The site on this target is awkward because it mixes two kinds of surface. A β-strand edge and its neighbours offer small greasy side chains, mostly valine, leucine and alanine, but acidic residues surround them and two arginines lie close by. A binder has to cover the greasy part without burying charge, meet the acids with suitable partners, and use the polar backbone that the strands expose. The target is an SHSP domain-containing protein from the bacterial candidate division TA06; small heat shock proteins are chaperones that help keep other proteins from aggregating. The binder is an antibody Fv with a heavy chain (HC) and a light chain (LC), each numbered sequentially from its first residue.

No binding was measured for anything described here: structures and effects alike are computed predictions.

Target sequence: MERDDILDDVNRMRNEVEALFEDFFRFQHSLALAGGHVWRPSADCYETKAHIVIIMELAGVAAEDVEVFASARALTVRGTRRDLTPRERHRNYHKMEINFGDFEQVIPFWCSVDIDDLETSLDRGILTIRMPKEGSRPQPRTIDIE
Starting Fv, HC then LC: VH: QVQLQHSGGGLEQPGGSLRISCAASGFSVKSGGFSWVRQAPGKGLQWVSTIGNIGNAIHYADSVRGRFTVSRDTSKNMVYLQMNSLRVEDTALYYCVKGFFGLDFWGQGTLVTVSS VL: DIQMTQSPATLSVSPGETVTLSCRASQSIGNRFAWYRHKAGQAPMILVSGISNLASGAPARFSGSGYGTEFTLTITSLQSEDFAVYYCLQYYNISWTFGQGTKVEVK

Backbone model:
């Protein structure tokens, strides 16, 4: 009985993990199948004692044009930066470095994180994502019922 | 198995309030965005609202702005639509939909009827 | 708002036929475009996103194409479950808008 319960729990967790991976791969394959050149936003990733923090430069990107997905292995940020160039009759470019269109950045995790507790903000073109490290938060006191 | 389970539909009077909800299973409501889409009797599909997972990424159709509020409750893994100041034209089958870029996965819907 | 206009309004066809449905946007919408099938008594199902990308779980008999403001959905070898209403969607600008629908019915 107890061994069978443990095996059932392990199988359930494995199935849940596999479902998350399939959602992540479907999402990634959808972007790849769109066939567009995606640009990659500059990002810094740092940790504190309790958190992983990702900072990303998304100047000119509206919140409705960016989405964050988290899995057990990685965080994905995807979206689009609409072309904000002023409409002109003629433009003779001498320098052209700003990326527009679809973007994606994938940040692999190096430690276990609590993806159910991610926090995001987009302020003045800077996307900030915070995730607690697994086991760094005070756990809710639970009754020892096993 | 990934599922979106609806609840909270029913009959209400004009000017009344109703909250409809959608329970997610097999994934977290914090991952990705959600939308509400409705279909009035004999009509086509109409987008109602979207809630993303970036801070202020909440949007409403003009016809419901100021009256409806979309939200999520991560502790219950639920998405809600609070509908206030209901009008007869809000009568519809309401779908919750997972997706922000292209409404990928739909619940079965819940009926909201607004009549005197 | 961006208007999405579908044609024809109704299409009467026999099983096994190949059909093409059309959707026109009132302005350019890039690739922020999708097709849905809506069978009576069921939730809508995404078929194609990003103009031509077959959605996961959608049958291979569906294909999409488009340029500018004109978009099409092609269904080869129509099956019994394909007799339904089809909608296009733009998700380029808020408010997002569906077309009015094309009903595909048995001849």
């Amino acid at each position: 009985m107890e061994r069978d319960d443990i095996l059932d729990d392990v199988n359930r967790m494995r199935n849940e993990v596999e479902a998350l991976f399939e959602d992540f791969f479907r999402f990634q394959h959808s972007l790849a199948l769109a066939g567009g050149h995606v640009w990659r936003p500059s990002a810094d990733c740092y940790e504190t004692k309790a958190h992983i923090v990702i900072i990303m430069e998304l100047a000119g990107v509206a919140a409705e044009d960016v989405e964050v997905f988290a899995s057990a292995r990685a965080l994905t940020v995807r979206g689009t930066r609409r072309d904000l160039t002023p409409r002109e009759r003629h433009r003779n470019y001498h320098k052209m470095e700003i990326n527009f269109g679809d973007f994606e950045q994938v940040i692999p995790f190096w430690c276990s994180v609590d993806i159910d507790d991610l926090e995001t903000s987009l302020d003045r073109g800077i996307l900030t994502i915070r995730m607690p490290k697994e086991g760094s938060r005070p756990q809710p006191r639970t009754i020892d019922i096993e | 198995q990934v599922q979106l389970q609806h609840s909270g539909g029913g009959l209400e009077q004009p000017g009344g309030s109703l909250r409809i909800s959608c329970a997610a299973s097999g994934f977290s409501v914090k991952s990705g965005g959600f939308s509400w889409v409705r279909q009035a009797p004999g009509k086509g599909l109409q987008w109602v609202s979207t809630i993303g997972n970036i801070g202020n990424a909440i949007h409403y159709a003009d016809s419901v702005r100021g009256r409806f509020t979309v939200s999520r409750d991560t502790s219950k893994n639920m998405v809600y639509l609070q509908m206030n100041s209901l009008r007869v034209e809000d009568t519809a089958l309401y779908y919750c939909v997972k997706g922000f870029f292209g409404l990928d996965f739909w619940g079965q819907g819940t009926l909201v009827t607004v009549s005197s | 708002d961006i208007q999405m206009t579908q044609s024809p309004a109704t299409l009467s066809v026999s099983p096994g036929e190949t059909v093409t449905l059309s959707c026109r946007a009132s302005q350019s919408i890039g690739n922020r475009f999708a097709w849905y099938r809506h069978k009576a008594g069921q939730a809508p199902m995404i078929l194609v996103s990003g103009i031509s990308n077959l959605a996961s779980g959608a049958p291979a008999r569906f294909s999409g194409s488009g340029y500018g403001t004109e978009f099409t959905l092609t269904i080869t070898s129509l099956q019994s479950e394909d007799f339904a209403v089809y909608y296009c969607l733009q998700y380029y600008n808020i408010s997002w808008t569906f077309g009015q629908g094309t009903k595909v019915e048995v001849k």

In the starting model, HC carried most of the interface. In CDR-H1, K30 formed a salt bridge with target D117, and S28 hydrogen-bonded to D116. In CDR-H2, I54 covered target A63, V66, V68, T120 and L127, while N53 bonded to the strand backbone at V68. In CDR-H3, F100 and F101 lay over target E64, D65, V66, E67, R78 and G79. LC added R32, paired with target D102, and Y92 and N93, both at target R82.

## HC F101G with LC N53R

This mutant combined F101G in CDR-H3 of HC with N53R in CDR-L2 of LC. With both mutations, the binder's engagement with the target was predicted to be preserved, at about the same level. The working design stayed as it was.

F101 had packed against target D65, V66, E67, R78 and G79, and G101 kept only a slight contact with E67. LC N53 had grazed target L33 and A34, and R53 found no lasting partner. The binder shifted, and the backbone of F100 gained a hydrogen bond to E67, which may have offset some of the lost packing.

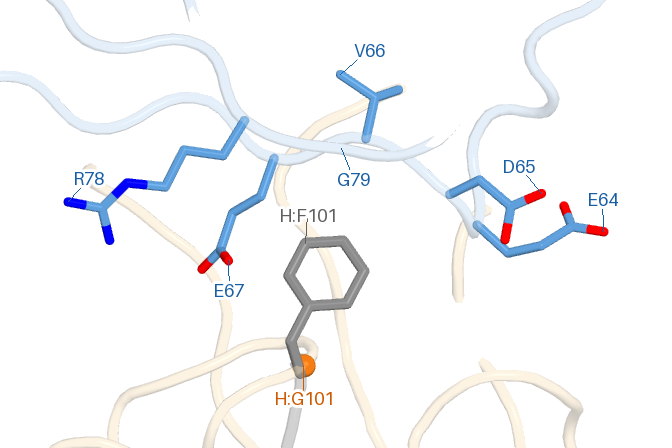
HC F101G beside target D65, V66, E67, R78 and G79, with the old side chain in gray, the new one in orange and target residues in blue. These views use one predicted model apiece and draw its polar contacts as dashes; the text counts only contacts that most of the models share.

## HC G32F with LC S56T

G32F placed a large aromatic ring in CDR-H1 of HC, and S56T made a small change in CDR-L2 of LC. Due to this pair, the modelled interaction was severely undermined, and the mutant was dropped.

G32 had lain lightly against target E67, V68 and F69, while LC S56 had no steady contact with the target. The model could not place the mutant reliably, so its new contacts are unknown. Crowding by phenylalanine, where glycine had no side chain at all, is a plausible cause, though the two mutations were not separated.

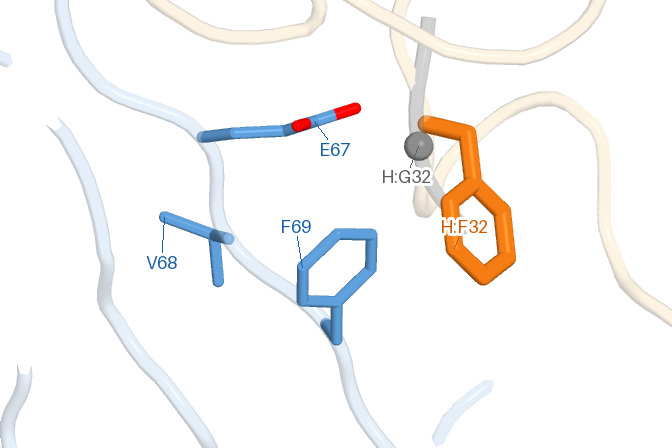
HC G32F in CDR-H1, near target E67, V68 and F69.

## HC F101Y

This mutation returned to F101 in CDR-H3 and added a single hydroxyl group to its ring. F101Y vs. the working design: predicted weaker. F101 was kept.

The phenylalanine packed on target D65, V66, E67, R78 and G79. No trustworthy placement came out for Y101, so the contacts do not show what went wrong. Since the hydroxyl was the only change, its extra polarity or size probably suited this packed position poorly.

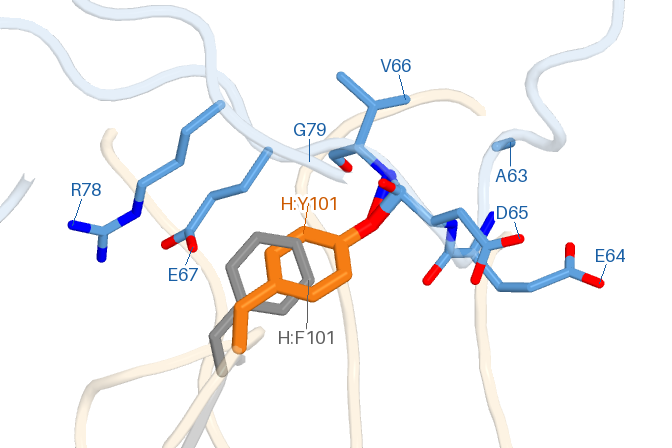
HC F101Y in CDR-H3, with target D65, V66, E67, R78 and G79 among the residues drawn.

## HC N53F with K98V

Both mutations were in HC: N53F in CDR-H2 and K98V in CDR-H3. Together they were predicted to be highly unfavorable for binding, and neither was carried forward.

The side chain of N53 hydrogen-bonded to the backbone of target V68 and packed on that residue, while its own backbone bonded to T120. K98 only skimmed F69. The mutant's pose was too uncertain to read. Phenylalanine cannot replace asparagine's side-chain hydrogen bond, which may explain part of the loss, but K98V could also have contributed.

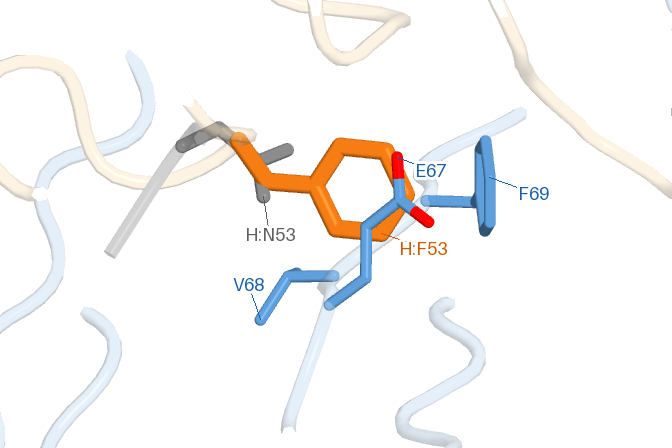
HC N53F laid onto the earlier design's pose, near target E67, V68 and F69.

## HC G32P with G55L

Here two HC glycines were replaced, G32 by proline in CDR-H1 and G55 by leucine in CDR-H2. What the pair did to predicted binding was weaken it, and the working design kept both glycines.

G32 had touched target E67, V68 and F69 lightly, and G55 had just reached T120. With no dependable pose for the mutant, the contacts cannot assign the loss to either mutation. Both replacements were bulkier, and proline also restricts the backbone, so a poorer loop fit is a reasonable guess.

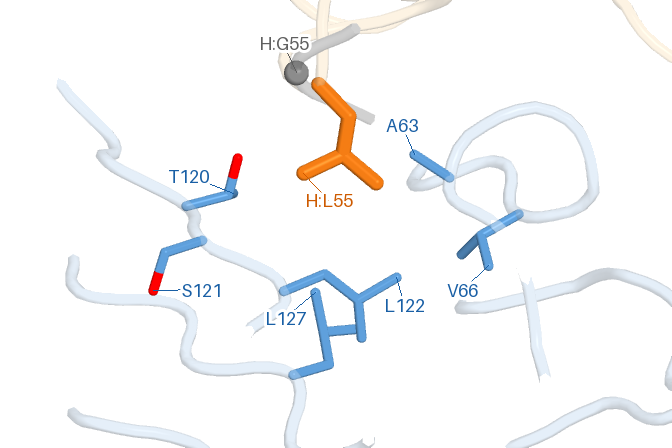
HC G55L in CDR-H2, near target A63, V66, T120, L122 and L127.

## HC F100P

F100P changed the other phenylalanine of CDR-H3. Once it was introduced, the binder became a weaker one by prediction, and F100 stayed.

F100 had packed on target E64 and E67, resting its ring against the nonacidic parts of a charged neighbourhood. The model gave no reliable position for P100. Proline's rigid ring limits the shapes a loop can take, which may have disturbed CDR-H3.

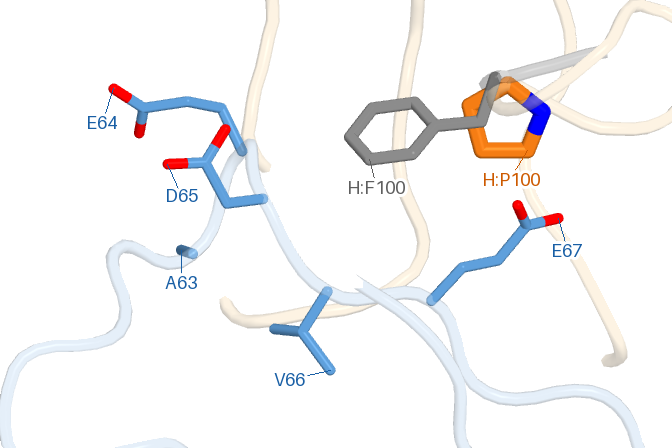
HC F100P in CDR-H3, near target E64, D65, V66 and E67.

## HC F100D

The same position was then given an acidic side chain. With F100D, the binder's engagement with the target was predicted to be badly impaired, and the mutation was rejected.

The phenylalanine it replaced packed on target E64 and E67, both acidic, with D65 nearby. Although D100 could not be placed with confidence, the likely problem is simple: another negative charge among acids should be repelled.

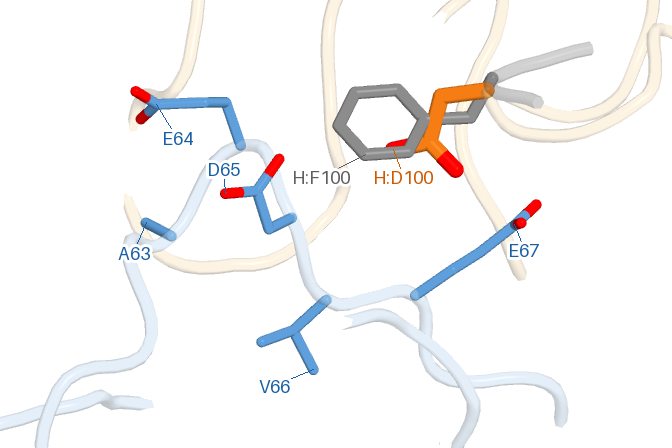
HC F100D in CDR-H3, near target E64, D65 and E67.

## HC S28N with LC Y92T

S28N altered CDR-H1 of HC, while Y92T removed an aromatic ring from CDR-L3 of LC. Due to the two together, the predicted interaction was heavily undermined, and the working design did not change.

S28 had hydrogen-bonded to target D116. Y92 had packed on target R82 and bonded to it through its backbone. The mutant's pose was unreliable. Threonine offers less surface to lie against the arginine, a possible reason for the loss, but this pair alone could not show which mutation mattered.

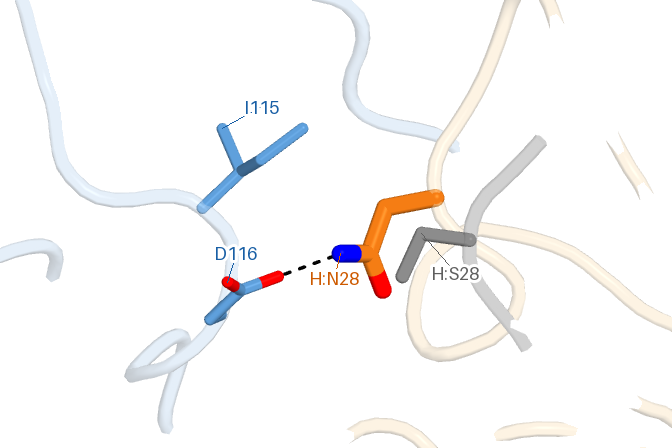
HC S28N in CDR-H1, near target I115 and D116.

## HC S31N

S31N exchanged one polar side chain in CDR-H1 for a longer one. S31N vs. the working design: predicted stronger. It was carried forward as part of the new working design.

S31 had made only glancing contact with target V68, F69 and A70. N31 packed on F69 and A70, and its side chain hydrogen-bonded to the backbone of A70, while the whole pose shifted. The longer amide probably helped by reaching a polar strand backbone that serine had left unused.

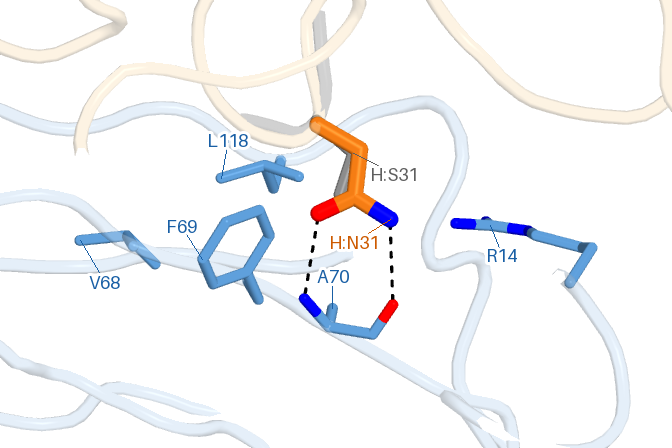
HC S31N with the old binder laid onto the new pose, near target V68, F69 and A70.

## HC G33S with LC R32P

This mutant joined G33S in CDR-H1 of HC to R32P in CDR-L1 of LC. The pair was predicted to be unfavorable for binding, and both residues reverted.

G33 had bonded to target E67 through its backbone, and S33 still hydrogen-bonded to E67. LC R32 had bridged to D102, bonded to the backbone of G79 and packed on T80; P32 merely packed on D102. The pose moved as well: F100 left E64 for V68, F69 and T76, F101 lost D65, and LC N93 lost its bond to R82. Losing arginine's positive charge opposite D102 probably hurt, though the effect of G33S was not isolated.

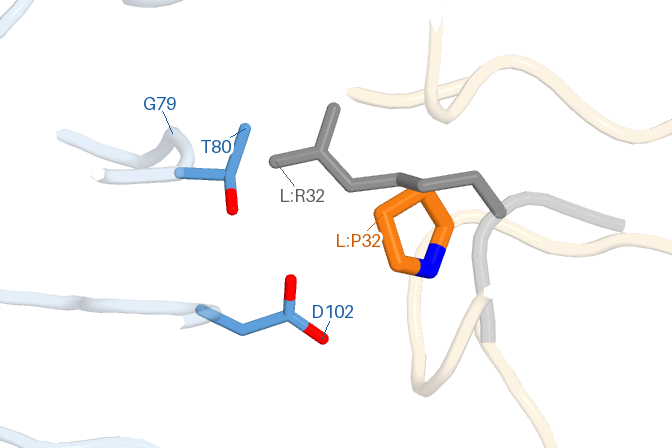
LC R32P in CDR-L1, near target G79, T80 and D102.

## HC I54V with G55N

Two neighbours in CDR-H2 changed together, I54 to valine and G55 to asparagine. What they did to predicted binding was strengthen it, and both entered the working design.

I54 had packed on target V66, V68, L122 and L127. V54 gave up V68, gained A63 and kept the other three. G55 had lacked a steady contact, whereas N55 packed on A63 and L122 and hydrogen-bonded through its side chain to the backbone of L122. That new polar contact beside preserved greasy packing may account for the gain, but the two mutations were never tested apart. LC R32 also exchanged packing on T80 for a hydrogen bond to it.

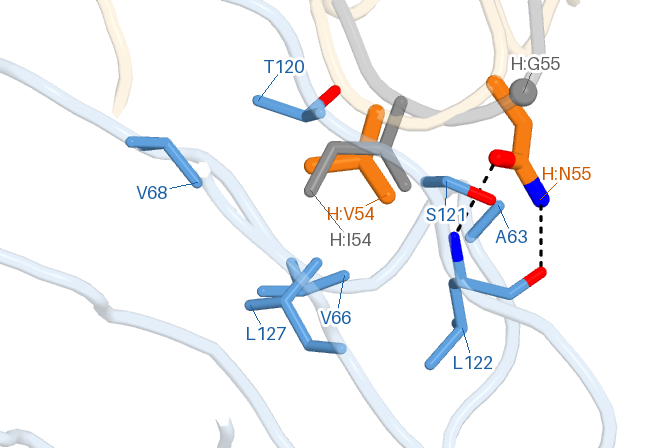
HC I54V and G55N in CDR-H2, near target A63, V66, V68, L122 and L127.

## HC F100I with LC R32H

F100I replaced an aromatic side chain in CDR-H3 of HC with a branched aliphatic one, and R32H changed CDR-L1 of LC. Once both were introduced, the binder became a tighter one by prediction, and the working design took them on.

F100 had packed on target V66, E67 and R78, with a backbone bond to E67; I100 kept only packing on E67. LC R32 had bridged to D102 and bonded to T80 and the backbone of G79. H32 packed on T80 and D102 and hydrogen-bonded to D102. N31 also lost its packing on F69. With fewer contacts overall, the model does not explain the gain, and credit cannot be divided between the mutations.

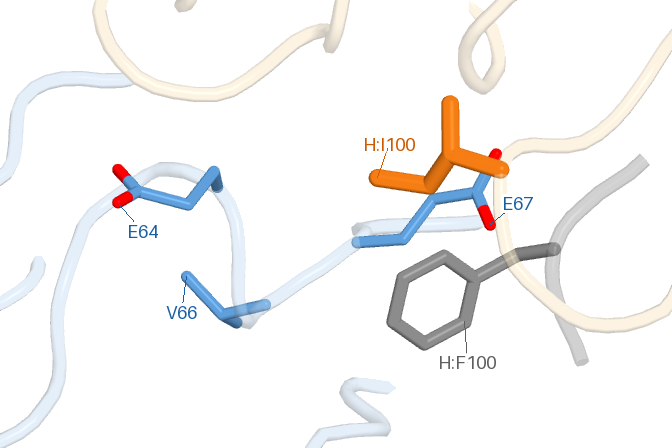
HC F100I with the old binder laid onto the new pose, near target E64, V66 and E67.

## HC N53F with G99F

N53F was tried again in CDR-H2, now with G99F in CDR-H3. With both phenylalanines, engagement with the target was predicted to be severely impaired, and the mutant was discarded.

N53 still held the backbone of target V68 through its side chain and bonded to T120 through its backbone, while G99 only brushed E67. No reliable pose emerged. The loss of asparagine's polar side chain again offers a likely reason, but the bulk added at G99 could be equally to blame.

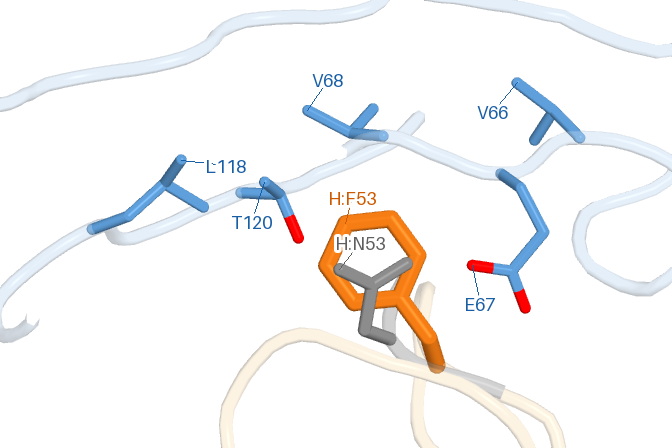
HC N53F in CDR-H2, near target E67, V68 and T120.

## HC S28N with H59T

S28N returned in CDR-H1, this time with H59T in CDR-H2. Due to this pair, the predicted interaction was essentially undisturbed, and the working design kept S28 and H59.

S28 had packed on target D116 and hydrogen-bonded to its backbone; N28 kept the packing but lost the bond. T59 packed on E64 as H59 had, and F101 gained packing on R78. The retained packing and that small gain may have balanced the lost bond.

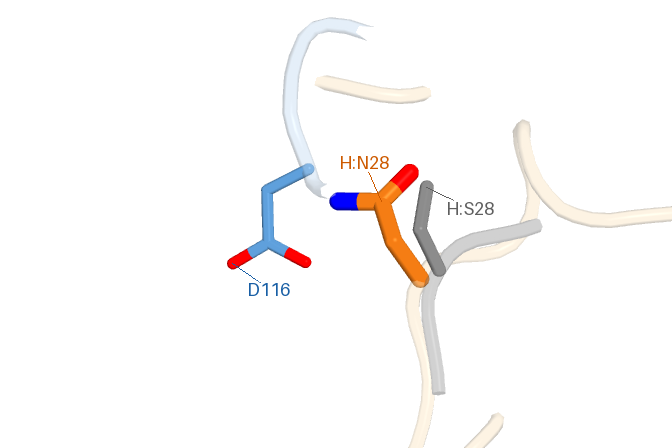
HC S28N with the old binder laid onto the new pose, near target D116.

## The final design

The best design overall was the one carrying S31N, I54V, G55N and F100I in HC and R32H in LC. It was predicted to be far better than the start, with a confidently modelled interface.

Final Fv, HC then LC: VH: QVQLQHSGGGLEQPGGSLRISCAASGFSVKNGGFSWVRQAPGKGLQWVSTIGNVNNAIHYADSVRGRFTVSRDTSKNMVYLQMNSLRVEDTALYYCVKGIFGLDFWGQGTLVTVSS VL: DIQMTQSPATLSVSPGETVTLSCRASQSIGNHFAWYRHKAGQAPMILVSGISNLASGAPARFSGSGYGTEFTLTITSLQSEDFAVYYCLQYYNISWTFGQGTKVEVK

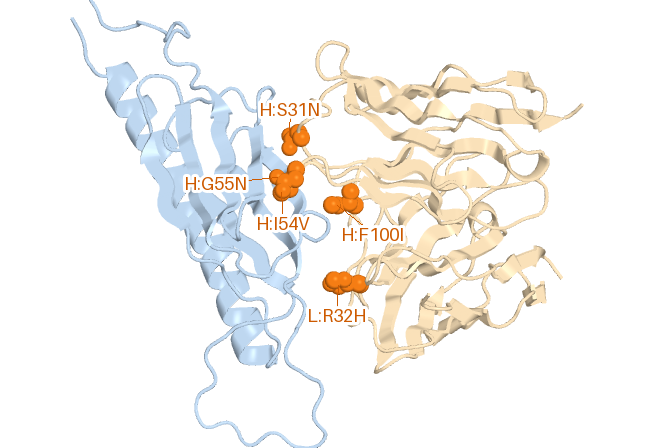
The whole final complex, with the target in pale blue, the binder in pale orange and the side chains that differ from the start as orange spheres.

## What this target wants from a binder

The predictions favored polar side chains that reach the strand backbone. In HC, N31 at target A70 has the clearest support, since S31N was tested alone. N53 at V68 looks worth keeping: phenylalanine there failed twice, though always with a partner mutation. N55 at L122 came in with V54, so they share the credit.

The greasy patch of A63, V66, L122 and L127 suited a compact aliphatic side chain at HC 54. At HC 100, beside E64 and E67, an uncharged, flexible side chain is the safer choice: aspartate and proline lost when tested alone, while isoleucine gained alongside LC R32H. At HC 101, tyrosine lost but glycine, in a pair, held level, so broad packing there may not be essential.

Opposite target D102, LC 32 seems to need a partner for the acid. Arginine and histidine both supplied one, and proline, in a pair, did not. HC K30 matched D117 and E119 by charge, although no mutation tested it. HC S28 appeared to tolerate asparagine, which leaves LC Y92T the likelier culprit in their failed pairing.

The predictions advise against adding negative charge near E64 and E67, and suggest caution about bulk at HC G32, where both replacements lost in pairs.